Scientist: A leucine sits on a loop of our target, a greasy side chain in a site with many polar and charged ones. The protein is small ribosomal subunit protein eS6 from Euryarchaeota, and the binder is an antibody Fv.

The target sequence is: MTKIKLVISDKNTGRAYQIDTENVFLGLEIGKEFDGSKIGLKGYKLRVTGGSNKDGTPMRADLPGGDKKKVLFRKNGVGYKQKRKGERKRKMVCGRRVTGDTVQLNTVISQYGNIDIEEAVGKLKTE

The starting design is: VH: QITLKESGPTLVKPTQTLTLTCTFSGFSMDDADTIISWIRQPPGKALEWLALINSFDGTLNNPSLKSRLTVTKDTSKNQVVLTMTNMDPVDTATYYCARLNRNQGLAYWGQGTLVTVSS VL: DIQMTQSPSSLSTSVGDRVTITCRASQGIHNKLAWYQQKPGKAPKLLIYEASSLQSGVASRFSGSGSGTDFTFTISSLQPEDVATYFCQQVYGERLTFGQGTKLEIK

Predicted starting complex, target first:
């Protein structure tokens, strides 16, 4: 059974929360919004902002599909931080679509429910 | 008990659009873990995966057919609909819907429906 | 696109024999592989998921192994009811491709 770590960022407080759940998000893409009630966050909506696979390879919004590929970086980007000006390096990234190899999905709250997010997440963990 | 059943036309003329419906029970399209997939098999040939849809409206389509395929859902009816445009005799096959078990494999299958494409 | 190549395409052997079918992926898929059994006129039946995990209700004579690109499906002692076509499937990428199948018969 494959678990996925769902990271929920709250832009209003700057805090983030994690839920371990089954990978029910197969085929979902970066930028897509979904109803949080399906995972027990009643009233919330979440927007996918990124993720990573089990090798640590990050998802990249501008790459279609879900396959890994090496991408030449000429400047800073997802999965690459230059150590000196003008440095270029090929780094592995994966596409914007969730696959069976995705182990972390990053989201941001786009609509708030009635129960505070910290309390709502806490209730899910006690189940 | 989990069941799935395919319904729709069994005979389609070339160039027409095929619409197949998967109706299922024992689980809900609104359940977070529901993923429905379409697969076809030409007579005597290998299985070919076509598409899937999940309860979060995530979809994957076979890229060799992606411009011809649309998958939609009707959560209130527990139905998933496959639409395939511009049918050709080579598309003659048994079409299955199946439930993907937690991204691991297709654990539950419908009985399949044979669709013949001929003049 | 991840291609799945099964070998052999057909196999004829005796009751009680050990049967081995292989499946090779064109790129690494970790353990994201399933095996199916299909009898004539019937829908496929899932036997093994995640390369080596036995689906509930499946006989223990069926097993799977492998990771990455090379996978093996084994029937430890062939029974008459195992006559079928067997398929592997990768569920790693965005395209959930099947192998071409292996037809298993009894001599």
């Amino acid at each position: 059974m494959t678990k996925i770590k769902l990271v929920i960022s709250d832009k209003n407080t700057g805090r983030a929360y994690q839920i371990d759940t089954e990978n029910v998000f197969l085929g979902l893409e970066i930028g897509k919004e979904f109803d949080g009630s399906k995972i027990g966050l009643k009233g919330y909506k979440l927007r996918v902002t990124g993720g990573s696979n089990k090798d640590g390879t990050p998802m990249r919004a501008d790459l279609p599909g879900g396959d890994k590929k090496k991408v030449l970086f000429r400047k800073n980007g997802v999965g690459y931080k230059q150590k000196r000006k003008g440095e270029r390096k090929r780094k592995m990234v994966c596409g914007r679509r969730v696959t069976g190899d995705t182990v972390q999905l990053n989201t941001v709250i786009s609509q708030y429910g009635n129960i505070d997010i910290e309390e709502a997440v806490g209730k899910l963990k006690t189940e | 008990q989990i069941t799935l059943k395919e319904s729709g036309p069994t005979l389609v003329k070339p160039t027409q659009t095929l619409t197949l419906t998967c109706t299922f029970s024992g689980f809900s399209m609104d359940d977070a873990d529901t993923i429905i997939s379409w697969i076809r098999q030409p007579p005597g040939k290998a299985l070919e995966w076509l598409a899937l849809i999940n309860s979060f409206d995530g979809t994957l389509n076979n890229p060799s057919l992606k411009s011809r395929l649309t998958v939609t859902k009707d959560t209130s009816k527990n139905q998933v609909v496959l639409t395939m445009t511009n049918m050709d005799p080579v598309d003659t096959a048994t079409y299955y819907c199946a439930r993907l078990n937690r991204n691991q494999g297709l654990a539950y299958w419908g009985q399949g429906t044979l669709v013949t494409v001929s003049s | 696109d991840i291609q799945m190549t099964q070998s052999p395409s057909s196999l004829s052997t005796s009751v009680g024999d050990r049967v081995t079918i292989t499946c090779r992926a064109s790129q690494g898929i970790h353990n994201k592989l399933a095996w199916y059994q299909q009898k004539p006129g019937k829908a496929p039946k899932l036997l093994i998921y995640e390369a080596s995990s036995l689906q509930s209700g499946v006989a223990s004579r069926f097993s799977g192994s492998g990771s990455g690109t090379d996978f093996t499906f084994t029937i430890s002692s062939l029974q008459p009811e195992d006559v079928a076509t067997y398929f592997c499937q990768q569920v790693y990428g965005e395209r959930l491709t099947f192998g071409q199948g292996t037809k298993l018969e009894i001599k």

That leucine is L26. Target residues take no prefix, while H: and L: mark the binder's heavy and light chains, each numbered sequentially. How should I read your answers?

Colleague: Every structure and outcome here is a model's prediction, presumably a reasonable guess, and none is a measurement. Each round compares a substitution with the incumbent, the best design so far.

Scientist: Should H:N103G, in CDR-H3, be considered a downgrade from the starting design?

Colleague: Yes, a large predicted downgrade. The asparagine hydrogen-bonds to the backbone of N23 and rests against N23 and L26. Glycine has no side chain to do either and makes the loop more flexible, both plausible costs. The variant has no reliably modelled position on the target.

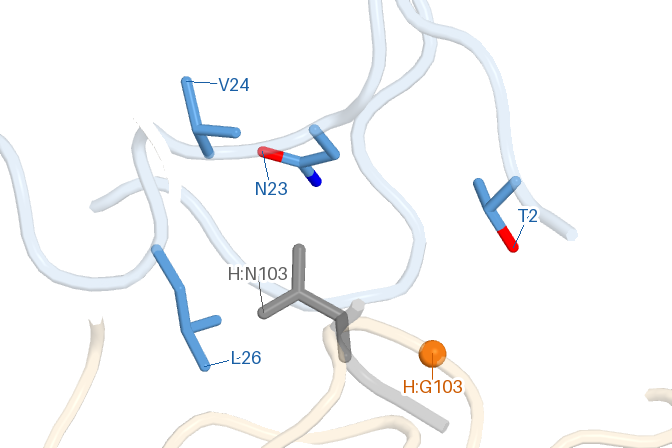
H:N103G overlaid on the earlier pose, with the old side chain in gray, the new residue in orange, and target T2, N23, V24 and L26 in blue. The close-ups each come from a single predicted structure, whose polar contacts are dashed; only those that persist from model to model count as bonds in the text.

Scientist: Does H:L100R, in the same loop, do anything to binding at all?

Colleague: Yes, it is predicted to weaken it. The binder's leucine only grazes L26, and the arginine's contacts are uncertain. A long, charged side chain may be unwelcome beside that hydrophobic residue.

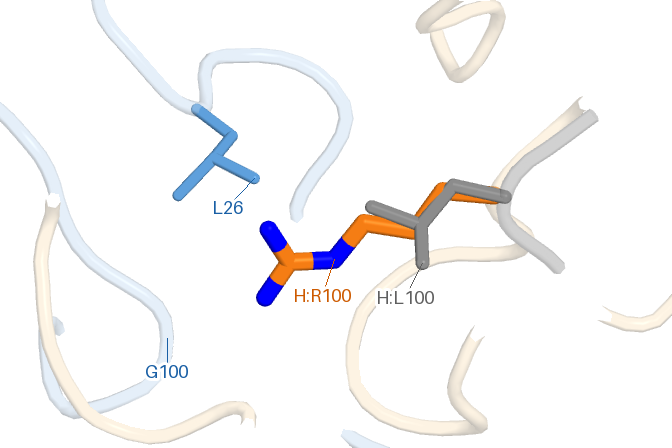
H:L100R overlaid on the earlier pose, with target L26 and G100.

Scientist: How would H:N103L change the interaction with the target?

Colleague: It would weaken it, by the prediction. Leucine is about the size of asparagine but lacks the amide that bonds to the N23 backbone. No dependable complex emerges, so I can only infer that filling the space is not enough.

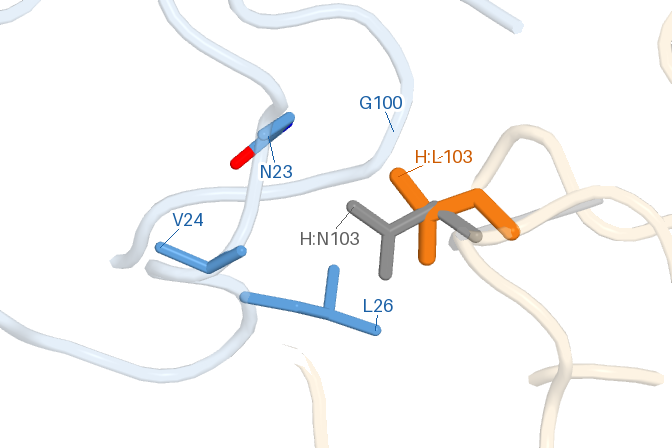
H:N103L with target N23, V24, L26 and G100.

Scientist: Could H:N54M, in CDR-H2, cost the binder some of its grip?

Colleague: Yes, the modelled grip loosens greatly. This asparagine hydrogen-bonds to the backbone of L26. Where methionine settles is unclear, but it cannot donate that bond and may be too long for a spot so near the target's main chain.

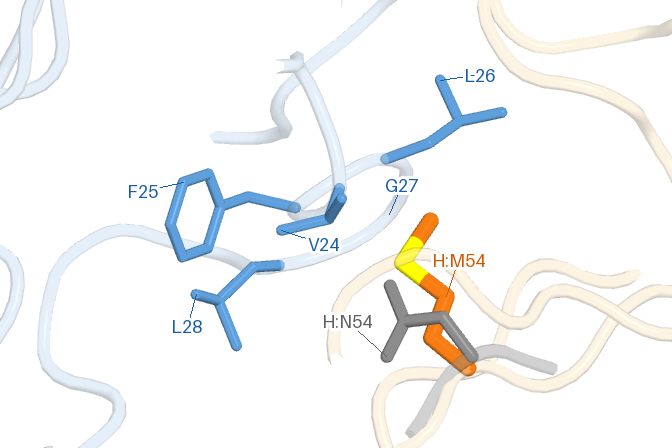
H:N54M overlaid on the earlier pose, with the target loop from V24 to L28.

Scientist: Is L:R95F, in CDR-L3, a step down from the incumbent?

Colleague: Yes, a predicted step down. The arginine only brushes D67, and the variant cannot be placed with confidence, so contacts explain little. Losing a positive charge near that aspartate may contribute.

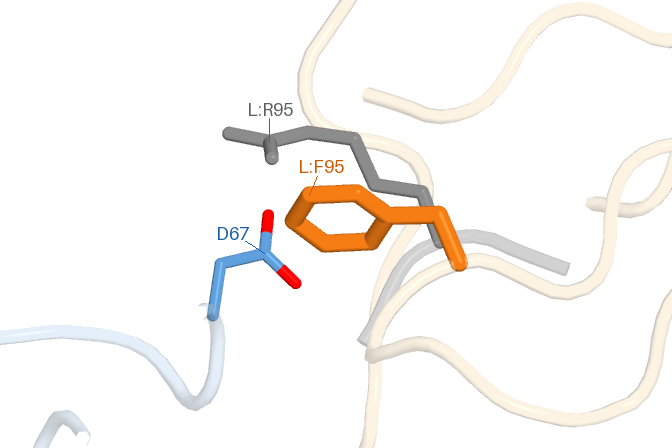
L:R95F with target D67.

Scientist: Does H:N54P make any difference to binding?

Colleague: Yes, computed binding is far weaker. Proline cannot supply the asparagine's hydrogen bond to L26, and its ring restricts the backbone. It could distort CDR-H2, though the structure is too uncertain to show that.

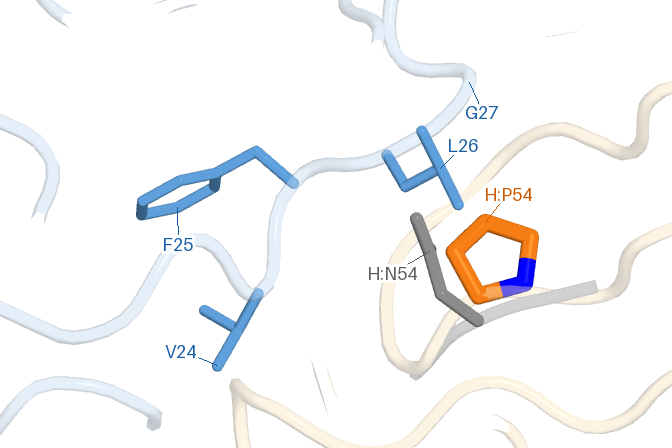
H:N54P overlaid on the earlier pose, with target V24, F25, L26 and G27.

Scientist: What would H:Q104V, in CDR-H3, do to the interaction?

Colleague: It is expected to weaken it severely. The glutamine makes only glancing contact with T2, which hardly explains so large a loss, and the valine's contacts are unresolved. Perhaps a short side chain that branches next to the backbone lacks reach or disturbs the loop.

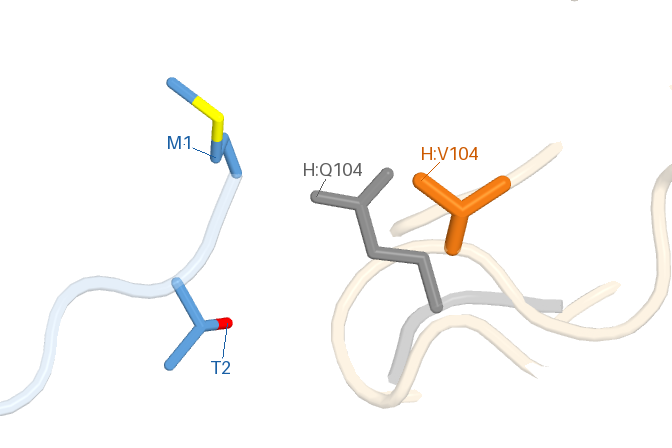
H:Q104V overlaid on the earlier pose, with target M1 and T2.

Scientist: Could H:N103Y loosen the binder's hold?

Colleague: Yes, the predicted hold loosens. No clear binding arrangement replaces the asparagine's contacts with N23 and L26. Tyrosine can hydrogen-bond, but from the far end of a bulky ring. Together with glycine and leucine, it suggests that this position suits a compact polar side chain.

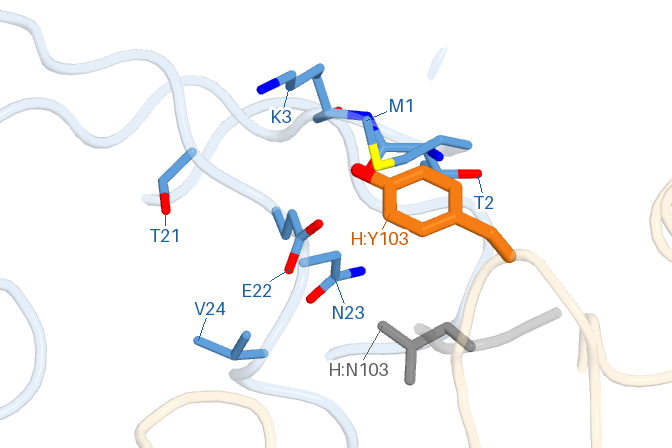
H:N103Y overlaid on the earlier pose, with target M1 to K3 and T21 to V24.

Scientist: Should we count L:E94A, in CDR-L3, as a downgrade?

Colleague: Yes, the model makes it a major one. The glutamate lies against G65, hydrogen-bonds to the G66 backbone and forms a salt bridge with R97. The variant's placement is doubtful, but alanine can make neither polar interaction, which probably accounts for the loss.

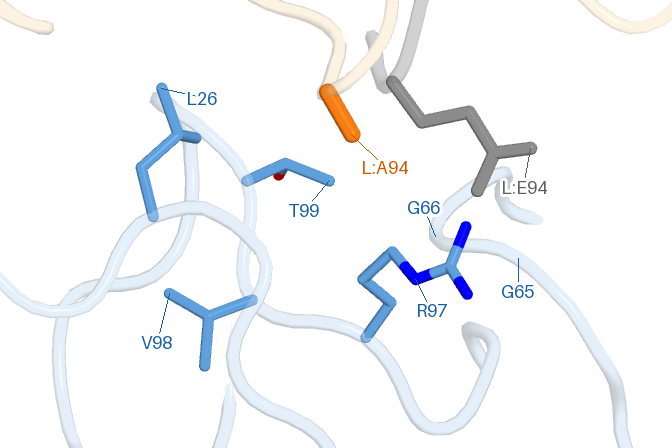
L:E94A overlaid on the earlier pose, with target residues including G65, G66 and R97.

Scientist: Does its neighbour, L:G93N, affect binding at all?

Colleague: Yes, predicted binding weakens. The glycine just skims T99, and there is no trustworthy picture of the asparagine's contacts. The loop may need the room or the unusual backbone angles that glycine allows. The starting design remains the incumbent.

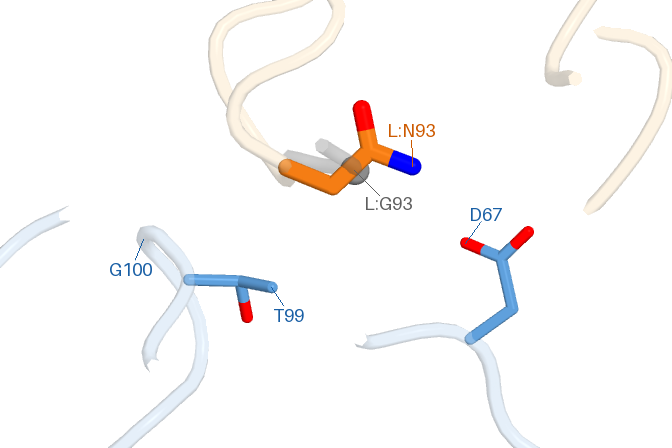
L:G93N overlaid on the earlier pose, with target D67, T99 and G100.

Scientist: How would H:N54V alter the interaction?

Colleague: It would weaken it sharply in the model. Valine is compact but has no polar group to replace the amide that bonds to the L26 backbone. Without a settled structure, my inference is that small size alone does not satisfy this position.

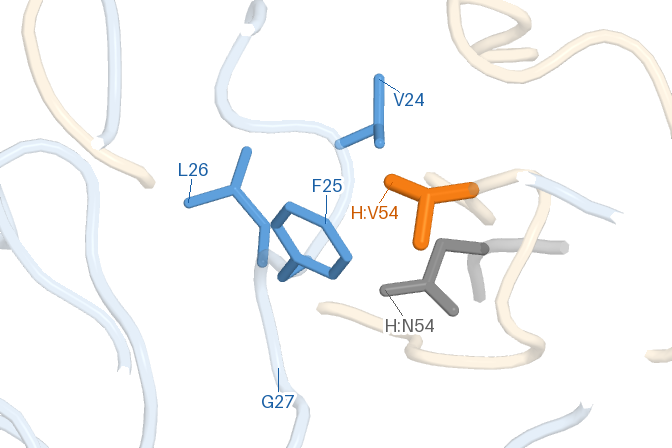
H:N54V with target V24, F25, L26 and G27.

Scientist: Could H:N54T cost the binder some grip?

Colleague: No, the predicted grip tightens. Threonine gives up the hydrogen bond to the L26 backbone and nestles against that leucine instead. Nearby, the backbone of H:T59 gains hydrogen bonds to R97 and to the backbone of G27. Some contacts go: H:F56 with F25, H:N103 with L26, and the backbone bond between L:Y92 and G100.

The original hydrogen bond is evidently dispensable. Since valine has nearly the same shape as threonine, I infer that being both small and polar matters, perhaps by letting CDR-H2 seat along the target loop. H:N54T is carried forward.

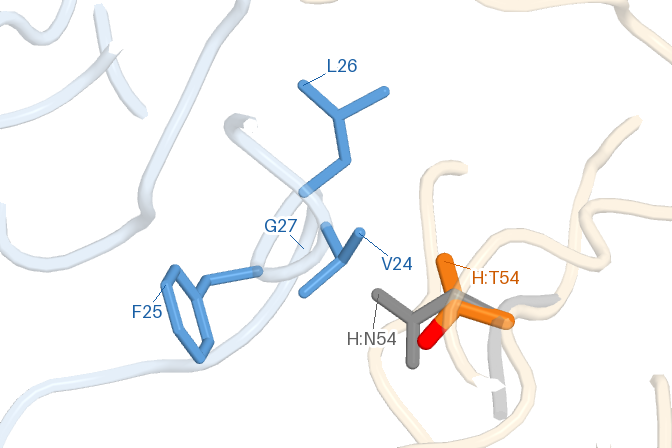
H:N54T with target V24, F25, L26 and G27.

Scientist: Is L:Y92L, in CDR-L3, a downgrade from this new incumbent?

Colleague: No, a predicted upgrade. Tyrosine leans on D101 and hydrogen-bonds to it. Leucine loses that bond but keeps the packing, and its backbone regains the bond to the G100 backbone. L:H30 also picks up a hydrogen bond to D101. The smaller side chain may let the two main chains meet more comfortably. L:Y92L joins H:N54T in the incumbent.

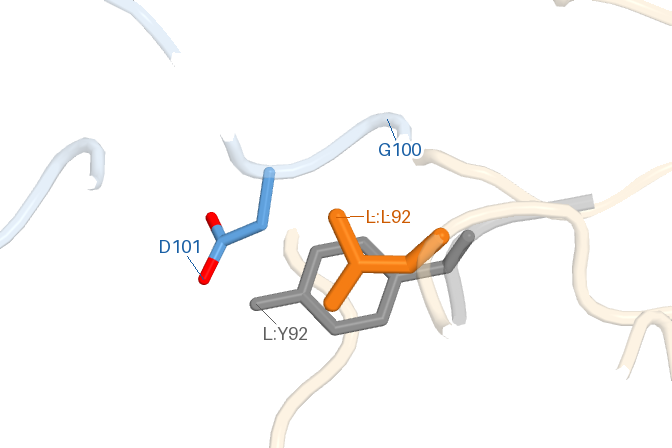
L:Y92L with target G100 and D101.

Scientist: Does H:Q104Y do anything to binding?

Colleague: Yes, it is computed to strengthen it. In the current incumbent, the glutamine hydrogen-bonds to T2. Tyrosine instead fits against T2, L26 and G100, and hydrogen-bonds to both the backbone and the side chain of N23. Elsewhere, H:L52 now meets L26, and H:F56 recovers its contact with F25.

The ring seems to span the gap between target segments while presenting a hydroxyl to a polar partner, neither of which valine could do. The incumbent takes on H:Q104Y.

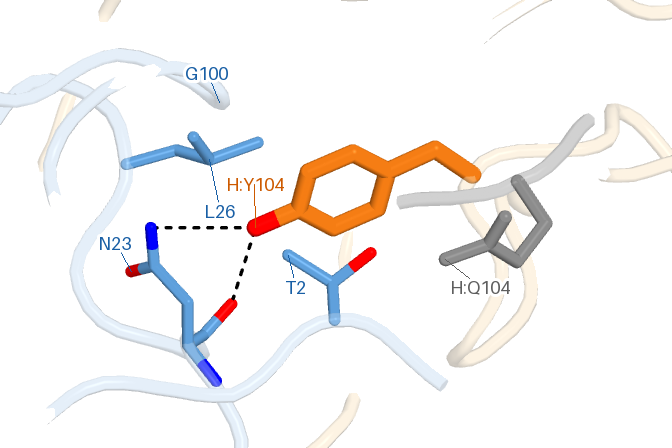
H:Q104Y with target T2, N23, L26 and G100.

Scientist: How would L:L96W, in CDR-L3, change the interaction?

Colleague: It likely wouldn't, as predicted binding is about the same. The binder's leucine has no consistent target contact, whereas tryptophan reaches L26. However, H:T59 loses its backbone bond to G27, so gain and loss may cancel. The incumbent keeps L:L96.

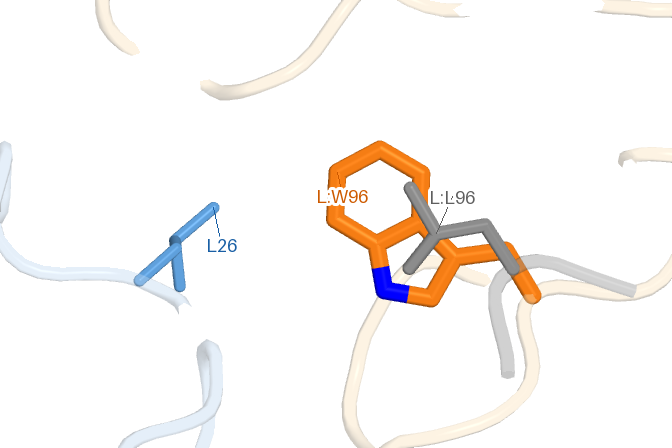
L:L96W with target L26.

Scientist: Which design comes out best overall?

Colleague: The one carrying H:N54T, H:Q104Y and L:Y92L. It is predicted to bind far better than the start, with a confidently modelled interface.

Its sequence is: VH: QITLKESGPTLVKPTQTLTLTCTFSGFSMDDADTIISWIRQPPGKALEWLALITSFDGTLNNPSLKSRLTVTKDTSKNQVVLTMTNMDPVDTATYYCARLNRNYGLAYWGQGTLVTVSS VL: DIQMTQSPSSLSTSVGDRVTITCRASQGIHNKLAWYQQKPGKAPKLLIYEASSLQSGVASRFSGSGSGTDFTFTISSLQPEDVATYFCQQVLGERLTFGQGTKLEIK

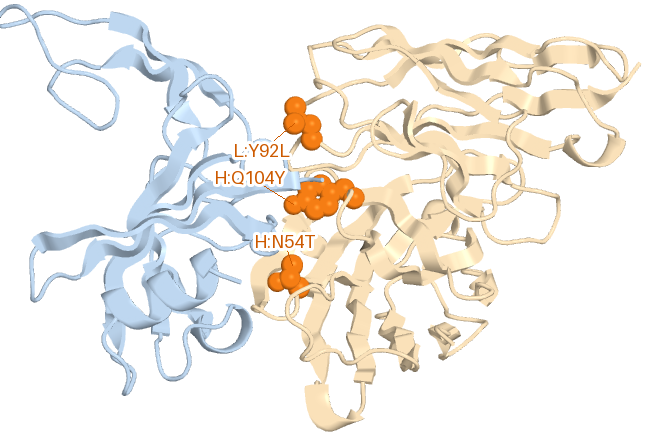
The whole final complex, with the target in pale blue, the binder in pale orange, and the side chains of H:T54, H:Y104 and L:L92 as orange spheres.

Scientist: So what does this target want from a binder?

Colleague: The predictions favor packing around L26, combined with hydrogen bonds to the target's loop backbones. H:L52, H:T54 and H:Y104 all contact that leucine. The small, polar threonine and the long, hydroxyl-tipped tyrosine do best among the residues tried at their positions. Alongside, the aromatic H:F56 covers V24, F25, F34 and K38, while the H:T59 backbone bonds to G27 and R97. Opposite charges pair H:D30 with K38 and H:R102 with E22. The roles of H:D30, H:L52, H:F56, H:T59 and H:R102 rest on modelled contacts alone, since no round varies them.

The predictions also favor the compact amide of H:N103, which now bonds to the M1 backbone. In the light chain they prefer L:L92, whose backbone pairs with G100 and D101, and the carboxylate of L:E94. That glutamate still bonds to the G66 backbone, although in the best design it lacks the R97 salt bridge and sits near the like-charged D67.

They argue against methionine, proline or valine in place of H:T54, glycine, leucine or tyrosine in place of H:N103, valine in place of H:Y104, and alanine in place of L:E94. Light contact does not make a position free to change, since H:L100, L:G93 and L:R95 each outperform the replacement tried. Extra bulk against L26 also brings no predicted benefit in the variant that loses a backbone hydrogen bond along with it.